# Edits to a minibinder against a head-tail adaptor protein

Our target was the head-tail adaptor protein from Micrococcales: MAGEIVVRLRDVATGVDPYGNPVETTTETAIPGAFFAPEQASRESTEVGRESVTIKPSLYFPKSWPDITARDRVRVRGREYAVDGEPADWRSPWGSSLGGLVVTLQRVEG

Our starting binder was: GKYNFGEFDLDDEDEIKEIFLQMVKYAYSKLKLKFDKKRIERYRKNGIKDAKNFKKEYELDKEEYLRIGFLIVKNIVKNQ

Backbone model:
């Protein structure tokens, strides 16, 4: 499968401290087959003065539905992003071969 | 859908335009958007451009190009 490998970052409970409080660890999982569209301005403006709209970065997974959820973060090309909303599962009327997963991302601010 | 990937000539500009036009119209229908000829044409052009850039960057074959193109078009229409 073409595409690039991205890393899913997910916090999971791994135990409790001596006071009974939950302890979480960030797990990293390599996910292949991602096609990355960086953040960009809208390519079209209107005659009536509409401004460019920033298009959020996205990952496309054609014919693939990796386990990525709204609570996850993803590292792409060395930069970390938060998943912005639930990933969209696009199904095609032309059969499943055209479907896949679309993950909208947003930059993580320090 | 009735499209067979082996039946499309990706070097045929008119076939590419028609496929992406059908993809945009489908997205409009599924999202229940009011048809707008100028916007549909704009999204078709942008979808082809984005898919072509992906084809170059990732060296896509014919099937990968169409799969990516579909996701790109639906994402464009949904977010525009």
């Amino acid at each position: 499968m073409a595409g690039e490998i991205v890393v899913r970052l997910r916090d999971v409970a791994t135990g409790v401290d001596p006071y009974g409080n939950p302890v979480e660890t960030t797990t990293e999982t390599a996910i292949p087959g991602a096609f990355f569209a960086p953040e960009q301005a809208s390519r079209e403006s209107t005659e009536v003065g509409r401004e460019s709209v920033t298009i959020k970065p996205s990952l496309y997974f054609p014919k693939s539905w990796p386990d990525i959820t709204a609570r996850d973060r993803v590292r792409v090309r060395g930069r970390e992003y938060a998943v912005d909303g639930e990933p969209a599962d696009w199904r095609s009327p032309w059969g499943s071969s055209l479907g896949g997963l679309v993950v909208t991302l947003q930059r993580v601010e320090g | 859908g009735k499209y067979n990937f082996g039946e499309f000539d990706l070097d045929d500009e008119d076939e590419i335009k028609e496929i992406f036009l059908q993809m945009v119209k489908y997205a409009y229908s599924k999202l229940k958007l009011k048809f707008d000829k100028k916007r549909i044409e704009r999204y078709r052009k942008n979808g082809i451009k984005d898919a072509k850039n992906f084809k170059k960057e990732y060296e896509l074959d014919k099937e990968e190009y169409l799969r990516i193109g579909f996701l790109i078009v639906k994402n464009i229409v949904k977010n525009q």

Every structure and binding effect here was predicted by computer, and none was measured.

## 1. R42Q, Y58M, Q80N

If tested, the binder carrying R42Q, Y58M and Q80N should come out behind the baseline, our starting design. It could not be placed reliably on the target. R42 had formed a salt bridge with target E44, and Y58 had packed and hydrogen-bonded around target E4 and F35. Losing either may have hurt, whereas Q80 had no stable contact to lose.

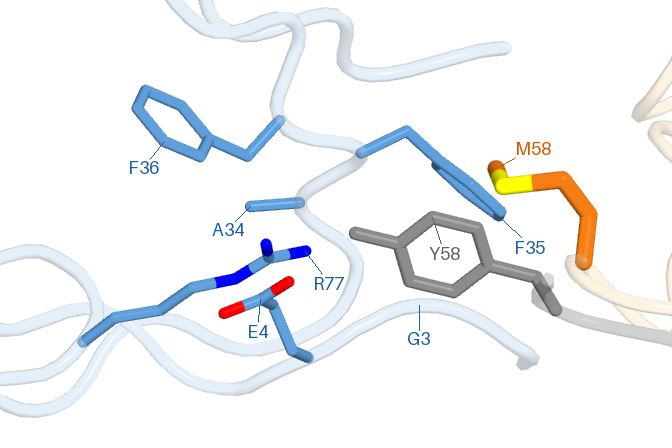
Y58M overlaid on the earlier pose near E4, F35 and R77, with the old side chain gray, the new one orange and target residues blue. Dashes in these pictures mark polar contacts in a single prediction; the text goes by what most predictions agree on, which may be fewer bonds.

## 2. Q22K, L66I, L71F

So here was the deal with Q22K, L66I and L71F: predicted binding stayed about the same. F71 covered target Y60, P62, G100 and V102 just as leucine had, suggesting room for a larger hydrophobe. The other edits gave up only glancing contacts. We kept the baseline.

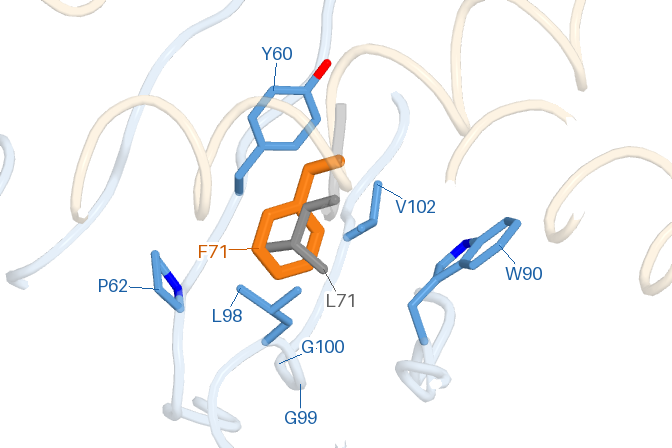
L71F beside target Y60, P62, G100 and V102.

## 3. K38R

K38R likely favored complex formation, and it became the baseline. Neither lysine nor arginine held a steady target contact at this spot on the second helix, so the contacts did not explain the gain.

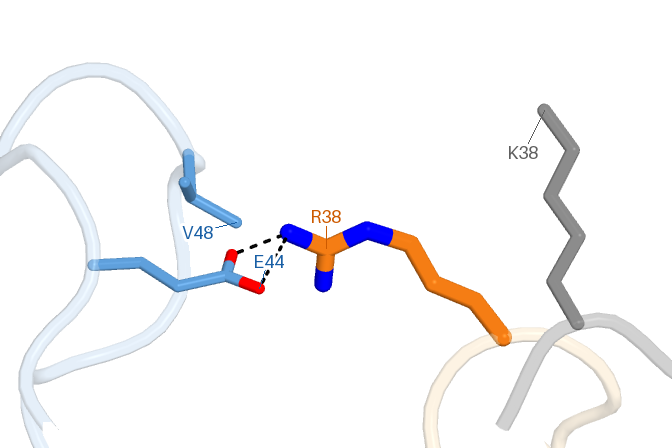
K38R with target E44 and V48.

## 4. F54K, E57Q, I68V

Against the baseline, F54K, E57Q and I68V were predicted to make a far poorer binder, with no dependable pose. F54 and I68 had both packed against target F35, and E57 had paired with target R77. Thinning that hydrophobic cover while removing a charge pair may have been too much at once.

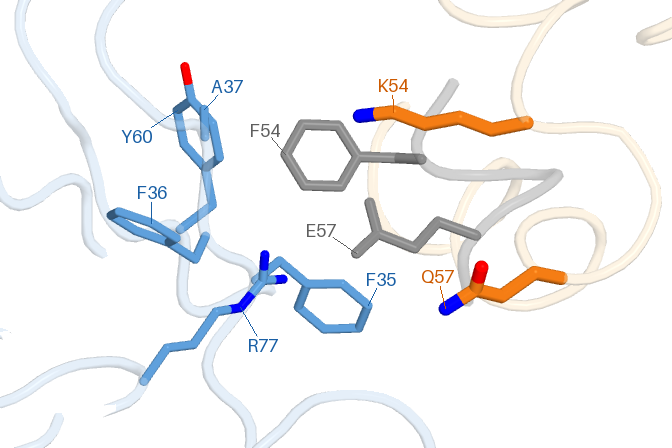
F54K and E57Q overlaid on the earlier pose near target F35, A37, Y60 and R77.

## 5. E63D, K74M

In silico, affinity improved greatly with E63D and K74M, and both were carried forward. On the third helix, position 63 made no lasting contact before or after. M74 lay against target W90 as lysine had, and binder L31 joined it while Y26 and K30 left. An uncharged, greasy side chain plausibly suited that indole better, though neither edit was tried alone.

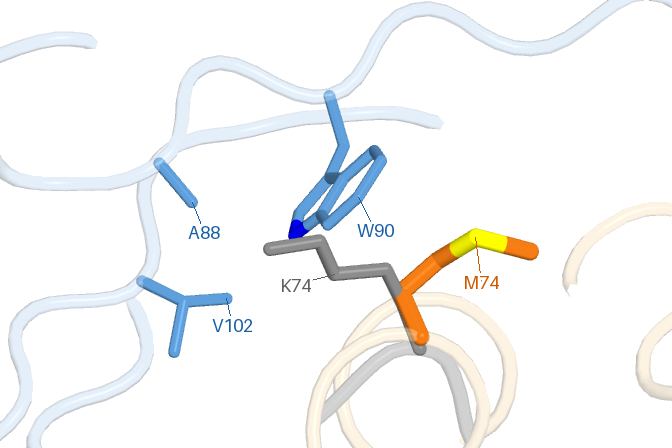
K74M beside target A88, W90 and V102.

## 6. N46Q, F70R, I72S

Probably, N46Q, F70R and I72S left the binder holding the target far less tightly. F70 had nestled among target R91, S92, W94, L98 and G99, but arginine reached only L98, and binder M23 lost W94. Q46 let go of target R43, while S72 still met target Y60. The missing ring was my main suspect.

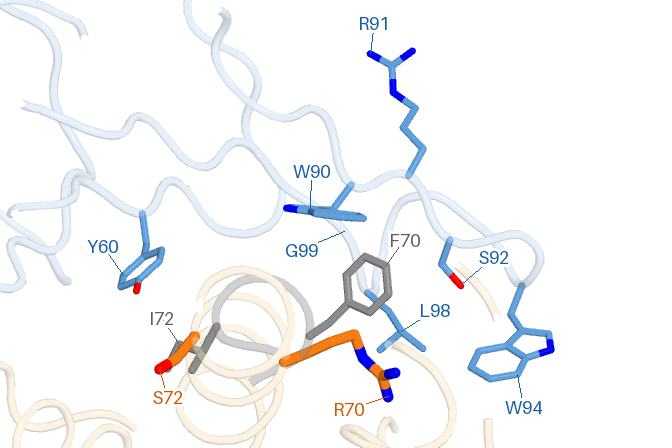
F70R and I72S with target Y60, W94 and L98.

## 7. R39I, E57S, F70I

If tested, R39I with E57S and F70I should fall far behind the baseline. Salt bridges from R39 to target E51 and from E57 to target R77 disappeared. Isoleucine at 70 also kept only target L98, hinting that being hydrophobic was not enough there.

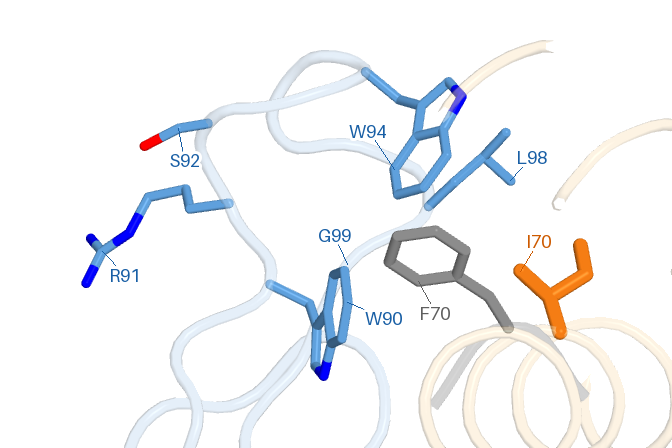
F70I with target R91, S92, W94 and L98.

## 8. N4R

Here was the story with N4R: modelled binding was essentially unchanged, so the baseline stood. N4, in the binder's opening loop, had rested on target W94. Arginine only grazed that ring, but binder Y3 moved onto it, perhaps compensating.

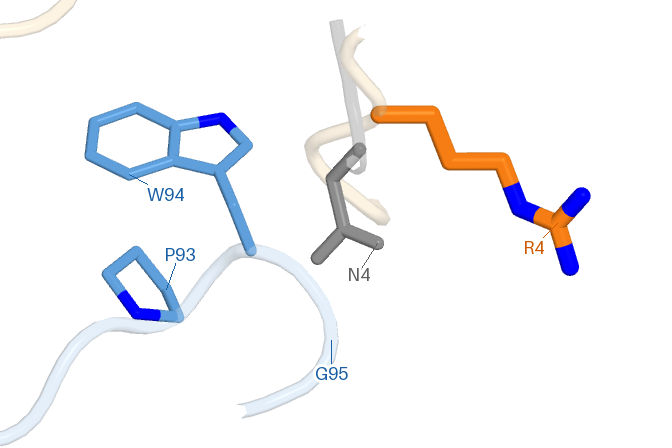
N4R near target P93, W94 and G95.

## 9. L31E, R42E, L60E

L31E, R42E and L60E likely disfavored complex formation strongly, and no trustworthy pose emerged. L31 and L60 had covered target W90 and F35, aromatic surfaces ill suited to a carboxylate. R42 had by now paired with target E51, which glutamate would be expected to repel.

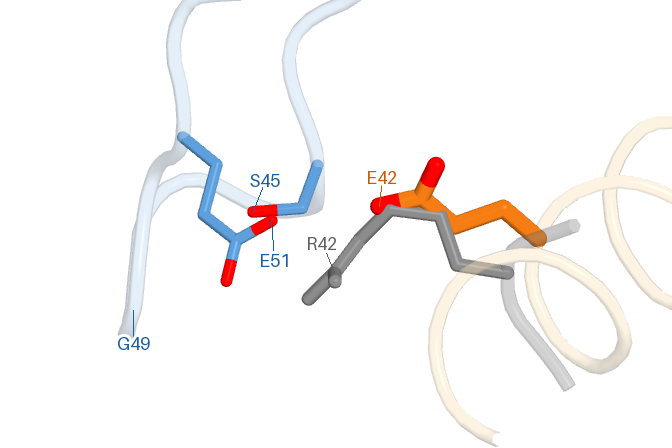
R42E overlaid on the earlier pose near target S45, G49 and E51.

## 10. R42L, F54L, R67N

Against the baseline, R42L, F54L and R67N were predicted to give a better binder, and we kept all three. L42 traded a salt bridge for packing on target E44, E51 and V53. L54 retained target A37 and Y60 but released F35 and F36. N67 removed a positive charge beside target K63 and hydrogen-bonded to the backbone of G99 instead of S97. The new packing and reduced repulsion may both have helped.

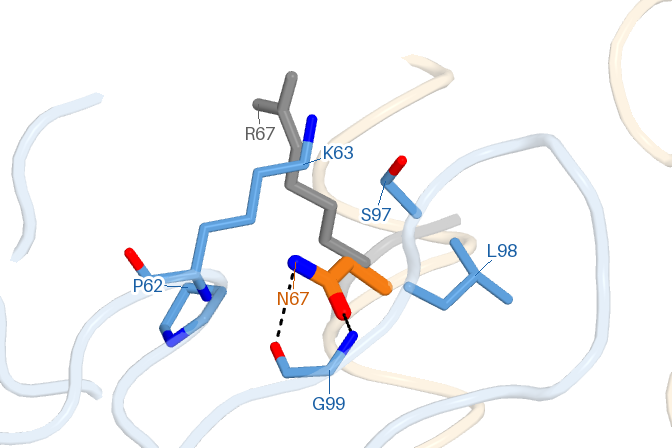
R67N with target P62, K63, S97, L98 and G99.

## 11. N46A, D50M, L71S

In silico, affinity declined with N46A, D50M and L71S. L71 had spanned a patch including target Y60, P62, W90 and V102, of which little serine reached only Y60. A46 lost a hydrogen bond to target S42. M50 picked up target I55, apparently too little to make up the difference.

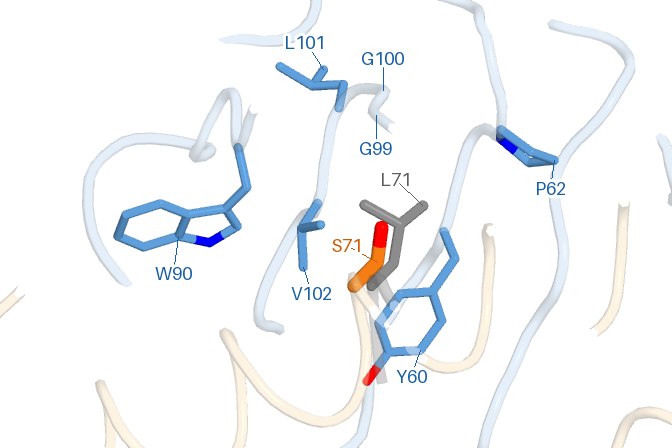
L71S with target Y60, P62, W90 and V102.

## 12. Y3F, L54R, E57D

Probably, Y3F, L54R and E57D left binding just as tight, and we did not adopt them. R54 left target Y60 but kept A37 and hydrogen-bonded to the F36 backbone. The shorter D57 lost target R77, and F3 lost a faint touch on target W94. So neither a hydrophobe at 54 nor that salt bridge looked indispensable.

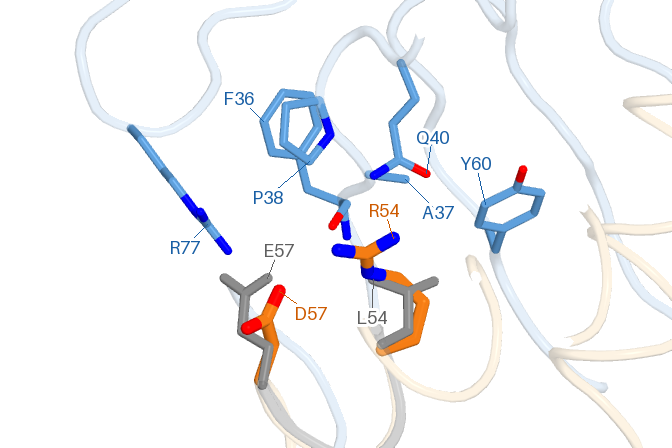
L54R and E57D with target F36, A37, Y60 and R77.

## 13. N67D, F70Q

If tested, N67D with F70Q should trail the baseline. D67 gained a salt bridge to target K63 but gave up P62, L98 and the G99 hydrogen bond. Q70 held no steady contact, and binder F5 and M23 slipped off target W94. I inferred that the ring at 70 helped hold this cluster together.

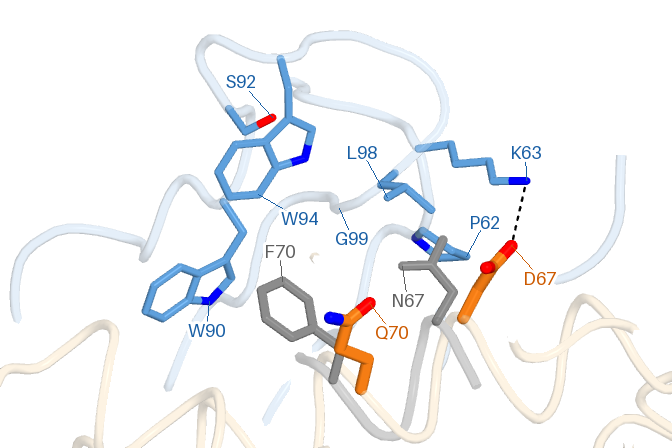
N67D and F70Q with target K63, W94, L98 and G99.

## 14. Y58F

The deal with Y58F was that computed binding hardly moved, and the baseline stayed. Phenylalanine kept packing on target G3 and F35, but without the hydroxyl it lost the hydrogen bonds to E4, R77 and the F36 backbone. Those bonds therefore seemed to add little.

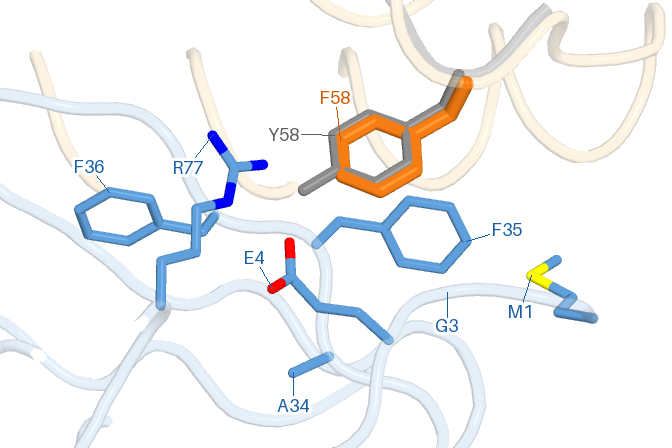
Y58F with target G3, E4, F35, F36 and R77.

## 15. Y26F, L66I

Y26F and L66I likely left complex formation unaffected, and neither was kept. On the first helix, F26 lost the hydrogen bond to target R91's backbone but stayed on P93 and W94 and added S92. I66 met target L98 as leucine had. Preserving the packing appeared to suffice.

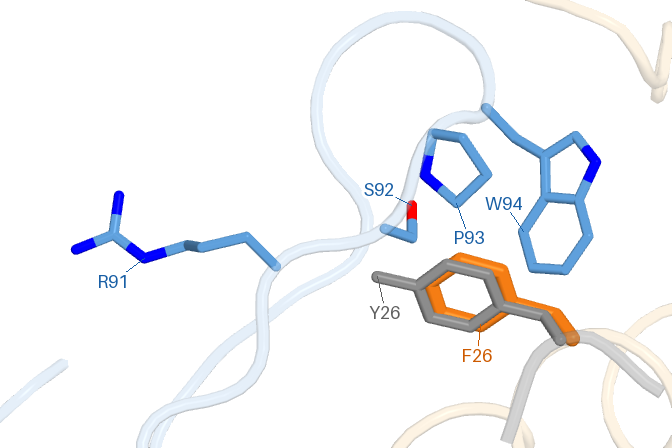
Y26F with target R91, S92, P93 and W94.

## 16. R39K

Against the baseline, R39K was predicted to leave an equally good binder, so arginine stayed. Lysine merely brushed target E51, suggesting that the lost salt bridge mattered little.

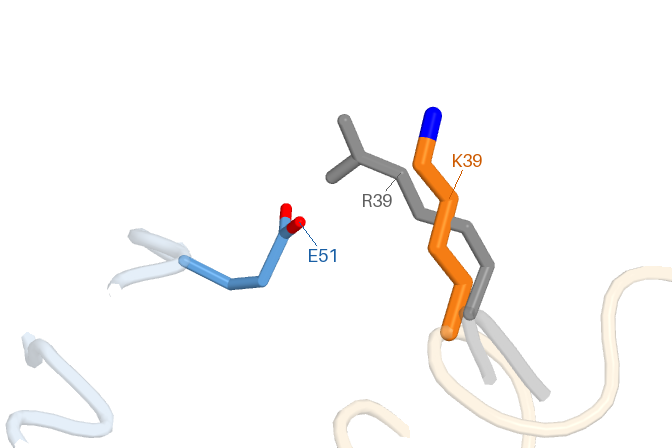
R39K beside target E51.

## What this target wanted

The best design carried K38R, R42L, F54L, E63D, R67N and K74M, and was predicted to bind far better than the start: GKYNFGEFDLDDEDEIKEIFLQMVKYAYSKLKLKFDKRRIELYRKNGIKDAKNLKKEYELDKDEYLNIGFLIVMNIVKNQ

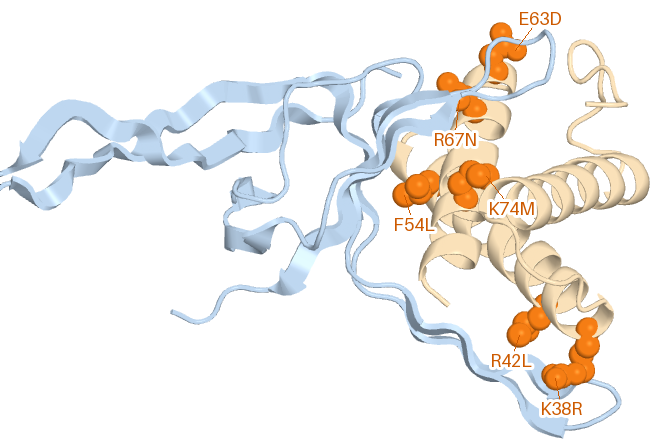
The final complex, with the target pale blue, the binder pale orange and side chains that differ from the start as orange spheres.

The predictions favored a hydrophobic face on the binder's third helix: phenylalanine at 70 by target W94 and L98, leucine or phenylalanine at 71 over target Y60, P62 and V102, and methionine at 74 on target W90. Neutral asparagine at 67 suited the stretch near target K63 and G99. Most of these preferences were inferred from combined edits.

Around that core, the predictions favored leucine at 42 against target V53 and arginine at 38, which in the final model reached target V48 and E51. Rings at 26 and 58, on target W94 and F35 respectively, did as well without their hydroxyls. Position 54 was more permissive, and the salt bridges from 39 and 57 looked optional.

The changes to avoid, going by the mutants that fell behind, were replacing the ring at 70, shrinking 71 to serine, and putting glutamate against the target's aromatic patches or beside its E51.